Interviewer: A tyrosine sits amid an arginine-rich helical face of our target, a Complex 1 LYR protein domain-containing protein from Agaricomycetes. The target sequence is: MSHPTPNSILRLYSSMLRTSRSFSSYNFREYFVRRTKSTFREIQAEKDPLRAASLFRKAAEEHTVLKRSALVNQLYGGWRLVVEKQKPVRQRSDS

The starting design, an 86-residue minibinder, is: MSKIEKALKKIRRRREKAEEIADDLVEELEEVVDELDDVIDDDDDDDDEEEEERLMERAYELVEMIWFELDIIEALEMIELALEAQ

This is the structural model for those sequences.
């Protein structure tokens, strides 16, 4: 059973941010980054230590799922990134 | 260069700068958390409450600065996508 220490909460937060920011899709990045912020704010604002511990445990479980989702996204998203972003740009500019 | 291409260039440069700043801030936050782990996990006998408090204050300042940069990144990328769909 893990106790939610302040540094463990911060480490979970930074890990969740790195995972969320690794998604190639803007919609996934926006969703998971916003969710990470909301989760951290909720834990930080919670005055009841027991409820804060429950929120922390839930966030850690969600992060495990998020890591698996990000791995899948990187495997398939990486293969398709070139096609998704290959929009012709005007090439008549001086630079 | 079209007006849209000029706007996109400016927006991308600003977003990329915010991404660099956010990357640096996250790295610094992780360094602070590593130092917190050392202070806390220093075998329960180096109970430096002043250093722990200072590190925690800095960590929360970094969290706020990261939030600010992430909001900028989100807004600018949304505009980029809208302009690219033109």

How do they meet?

Designer: Two binder helices lie against that tyrosine, Y13, and its neighbours. All structures and binding effects here are computed, with nothing measured.

Interviewer: Binder D34, in the first helix, forms a salt bridge with target R11. Will D34K let the binder engage more strongly?

Designer: No, far less strongly, by prediction, and no reliable pose emerges. Lysine probably turns attraction to the arginine into repulsion.

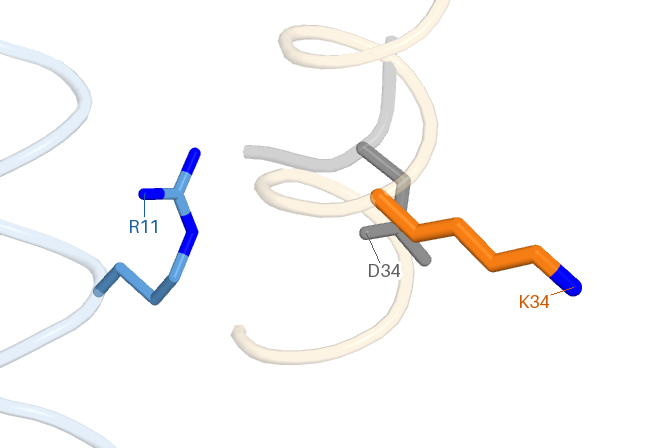
D34K beside target R11, with the old side chain gray, the new one orange and target residues blue. Throughout, dashed lines are the polar contacts of just the one model drawn; a bond that most other predictions lack is treated as absent in the text.

Interviewer: Binder Y60, in the second helix, rests on target L10 and F40. Is Y60I a gain, a loss or neutral?

Designer: A large predicted loss, leaving the binder's placement uncertain. Isoleucine is also hydrophobic, but may lack the ring's reach across that patch.

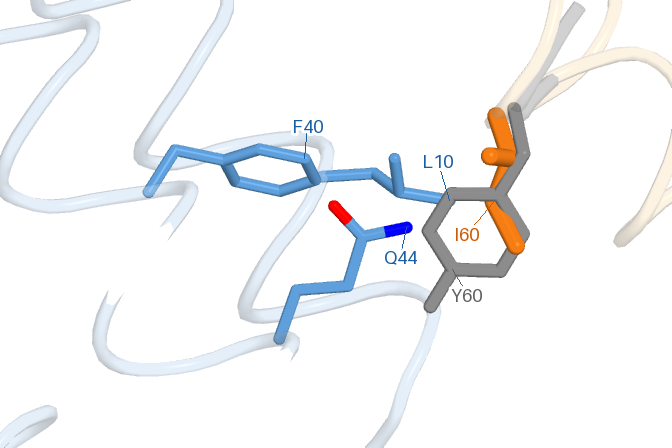
Y60I with target L10, F40 and Q44.

Interviewer: Binder V26, in the first helix, leans on target R18. True or false: V26I strengthens binding.

Designer: True, predicted binding improves. Isoleucine keeps R18 and also reaches target L17 and R21, so its extra carbon probably fills space between them. This mutant becomes the current lead.

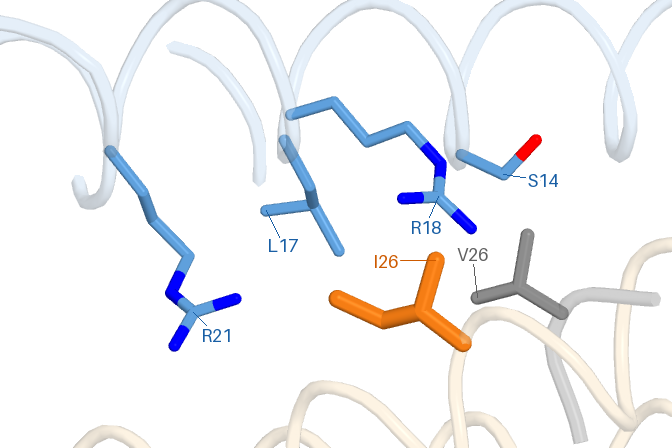
V26I with target S14, L17, R18 and R21.

Interviewer: Next is E16P/D34E/E74K. Binder E16 has no lasting contact, and D34 pairs with target R11. Binder E74 lies against target Y26 and E30, with a backbone hydrogen bond to Y26 and a salt bridge to target R34. Favourable or unfavourable?

Designer: Strongly unfavourable in the model, with no dependable pose. Proline could disrupt the helix and lysine could repel R34, but the substitutions can't be judged separately.

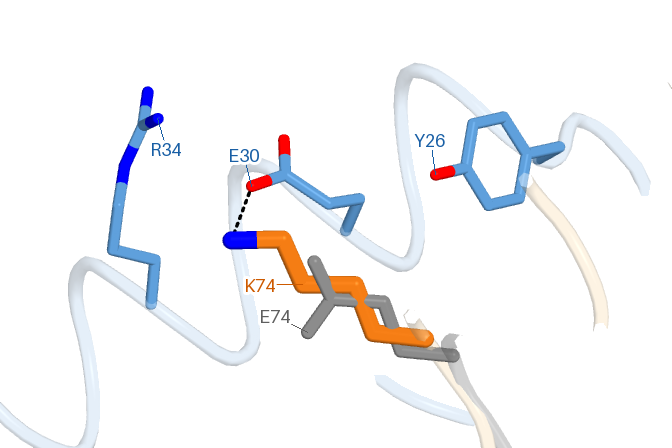
E74K with target Y26, E30 and R34.

Interviewer: Binder L70, in the second helix, nestles against target L17, V33 and K37. Which way does L70H shift affinity?

Designer: Downward, the prediction says. Histidine keeps V33 and hydrogen-bonds to target R21, but lets go of L17 and K37. A polar ring seems a poor substitute for leucine on this greasy surface.

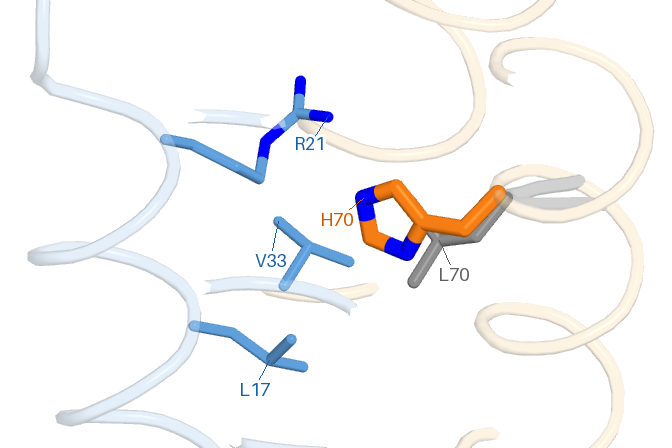
L70H with target L17, R21 and V33.

Interviewer: Binder E20 makes no regular contact, while L70 and E74 have the partners just described. Will E20S/L70F/E74D tighten the hold?

Designer: No, a much weaker hold is expected, and the complex is uncertain. Phenylalanine might crowd its site, or aspartate fall short of target R34; this mutant can't distinguish them.

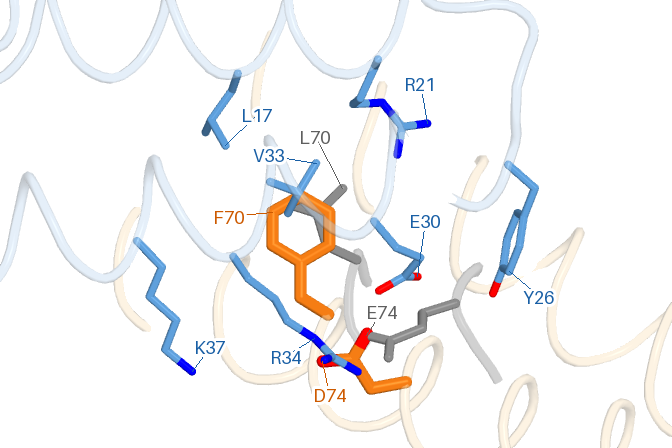
L70F and E74D with target L17, R21, Y26, E30, V33, R34 and K37.

Interviewer: Binder R15 has no steady partner, and E19 only grazes target R21. Binder W67 hydrogen-bonds to target Y13 and covers Y13, K37, F40 and R41. How would you label R15K/E19L/W67I?

Designer: A heavy computed loss, without a trustworthy pose. Isoleucine can't make that hydrogen bond, though either accompanying substitution could matter too.

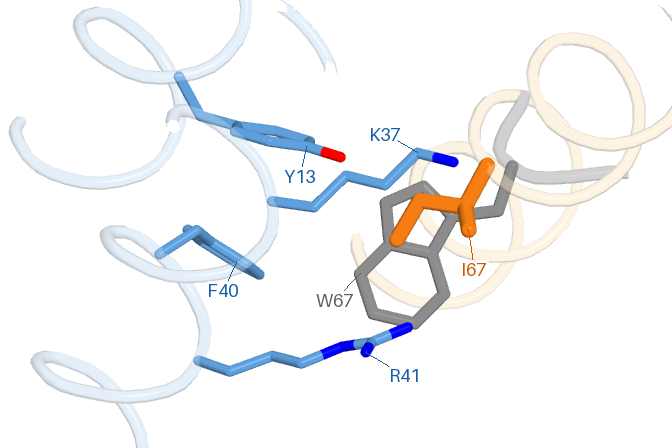
W67I with target Y13, K37, F40 and R41.

Interviewer: Binder E77, late in the second helix, touches target Y26 and pairs with R29. True or false: E77D improves binding.

Designer: False; modelled binding gets much weaker. Aspartate keeps Y26, but loses the salt bridge and sits near the negative target E30. Elsewhere, binder E19 gains a bridge to R21, but binder R15 nears the like-charged R29 and L70 leaves L17. Glutamate's length appears to matter.

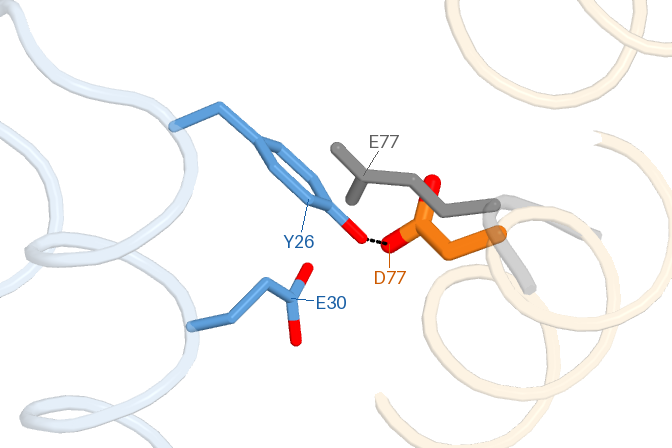
E77D with target Y26 and E30.

Interviewer: Is L70F alone favourable, replacing the leucine that meets target L17, V33 and K37?

Designer: It is predicted to be very unfavourable. The ring touches L17, V33 and R21, while binder I26 loses target R18 and E77 loses its bridge to R29. The bulkier side chain probably unsettles neighbouring contacts.

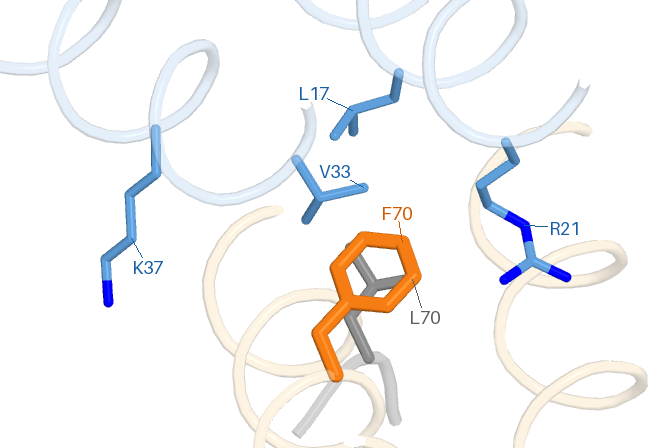
L70F with target L17, R21, V33 and K37.

Interviewer: In the first helix, E19 brushes target R21, E20 has no stable contact, and L36 skims target N7. Where does E19I/E20I/L36H send affinity?

Designer: Sharply downward in the prediction, with no convincing pose. Such faint original contacts don't explain it, and no single substitution can be blamed.

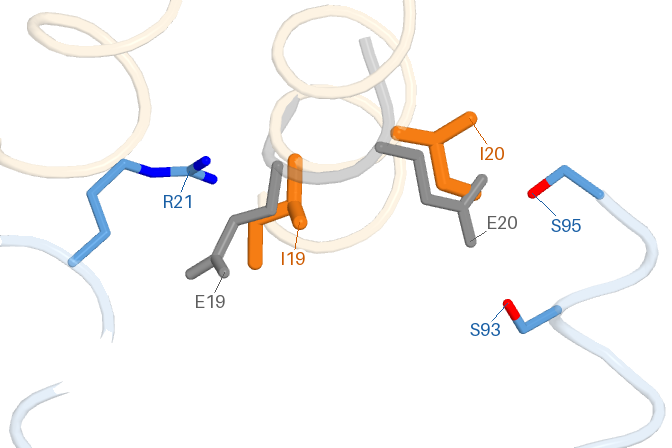
E19I and E20I with target R21, S93 and S95.

Interviewer: Binder E19 and E27 hardly reach target R21 and R18, respectively, while binder V33 sits against target L10 and R11. Will E19W/E27W/V33Y bind more strongly?

Designer: No, far less strongly as modelled, with no settled placement. Tyrosine may be too big for the valine's space, although two acidic side chains also disappear.

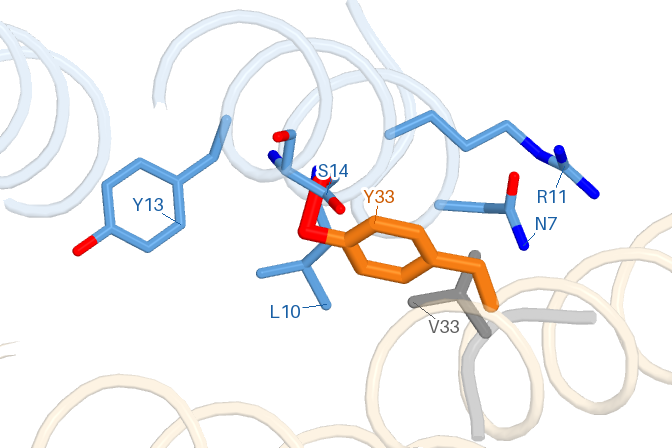
V33Y with target N7, L10, R11, Y13 and S14.

Interviewer: Take E19V by itself, replacing that marginal contact with target R21. Gain, loss or neutral?

Designer: A large predicted loss, and the pose becomes unreliable. The contacts don't account for it. Perhaps the charge helps at a distance, or valine suits the helix poorly.

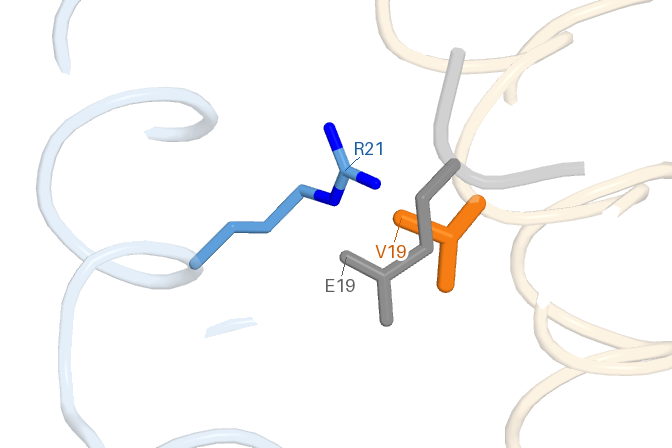
E19V with target R21.

Interviewer: The binder's own E30 lies against target S14 and R18, forming a salt bridge with the arginine. True or false: E30V strengthens binding.

Designer: False; computed binding is far weaker, and no credible pose remains. Valine presumably leaves R18 without its charged partner.

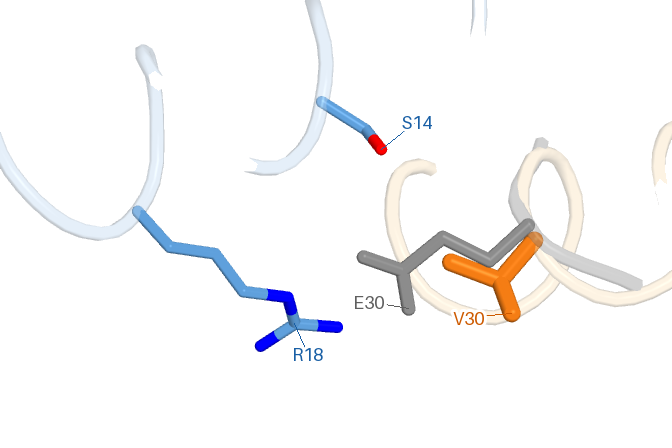
E30V with target S14 and R18.

Interviewer: Binder E16 and E20 lack consistent contacts, and L36 only just meets target N7. Is E16L/E20H/L36D favourable or unfavourable?

Designer: Favourable, by prediction. D36 sits against N7 and hydrogen-bonds to it, while L16 and H20 still have no steady partners. Binder V33 also gains a backbone hydrogen bond to N7, and L70 reaches target R21. Aspartate plausibly suits the asparagine, but its effect isn't isolated. All three substitutions enter the current lead.

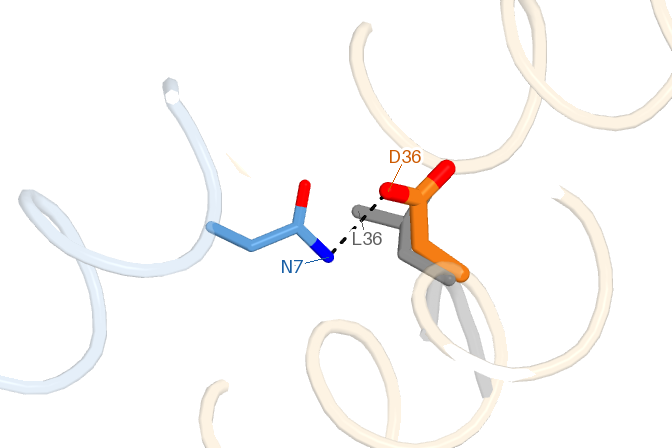
L36D with target N7.

Interviewer: Binder L70 now touches target L17, R21 and V33. Which way does L70H move affinity in this setting?

Designer: Steeply downward, the model suggests. Histidine retains L17 and V33 but not R21, while binder W67 stops resting on target Y13, and E74 on Y26. Like phenylalanine, it may have the wrong shape to let its neighbours settle.

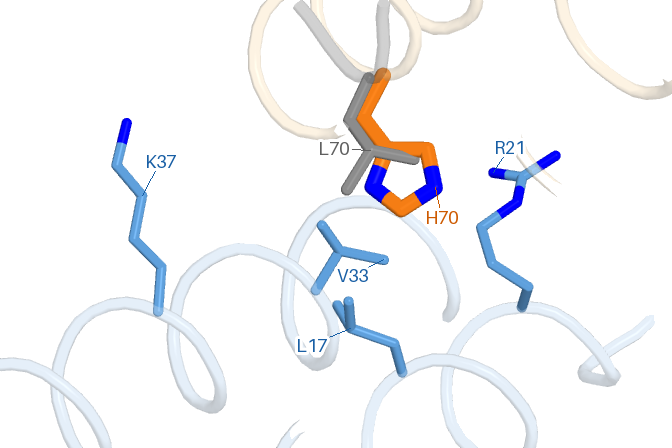
L70H with target L17, R21, V33 and K37.

Interviewer: Binder W67 still hydrogen-bonds to target Y13 and spreads over Y13, K37, F40 and R41. Will W67E engage the target more strongly?

Designer: Yes, more strongly in the prediction, so it becomes the current lead. Glutamate hydrogen-bonds to Y13, stays against Y13 and K37, and forms a salt bridge with R41. That charge pairing apparently outweighs losing F40, along with L70's contact with target V33.

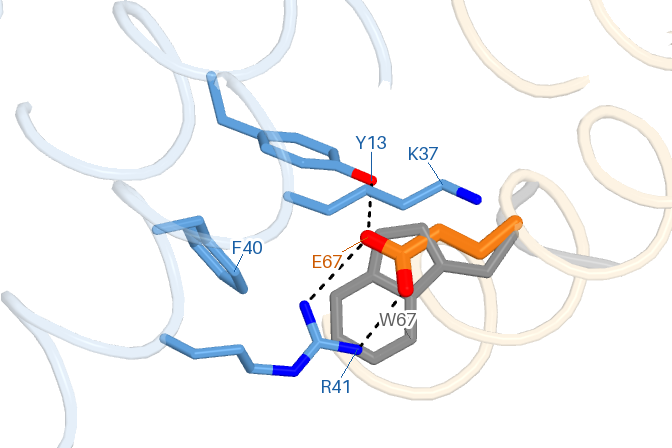
W67E with target Y13, K37, F40 and R41.

Interviewer: Which design comes out best overall?

Designer: The one carrying E16L/E20H/V26I/L36D/W67E, with a confidently modelled interface and far better predicted binding than the start. Its sequence is: MSKIEKALKKIRRRRLKAEHIADDLIEELEEVVDEDDDVIDDDDDDDDEEEEERLMERAYELVEMIEFELDIIEALEMIELALEAQ

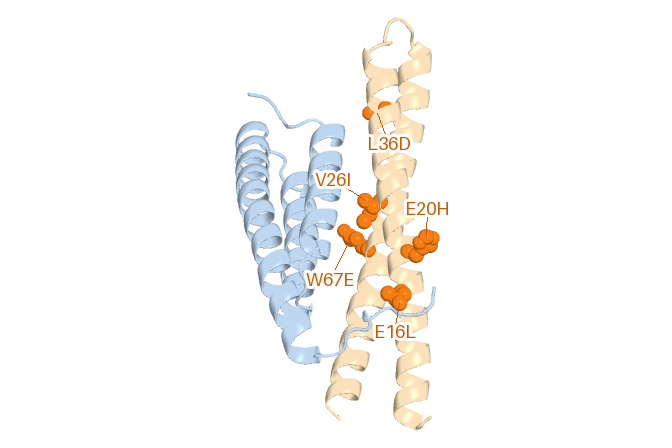
The final complex, with the target pale blue, the binder pale orange and side chains that differ from the start as orange spheres.

Interviewer: What does this target want from a binder?

Designer: The predictions favor acidic side chains around an aliphatic centre. Binder E30, D34 and E77 pair with target R18, R11 and R29, and E67 serves both Y13 and R41. Binder D36 offers a hydrogen bond to target N7. Binder D23, D37, D71 and E74 add salt bridges, though none is varied alone.

For packing, they favor isoleucine at binder position 26 and leucine at 70, both against target L17, and tyrosine at 60 against target L10. They argue against rings at 70, isoleucine at 60, reversing the charge at 34, removing it at 30, or shortening the glutamate at 77. Even binder E19, at the edge of the interface, is better kept than turned into valine.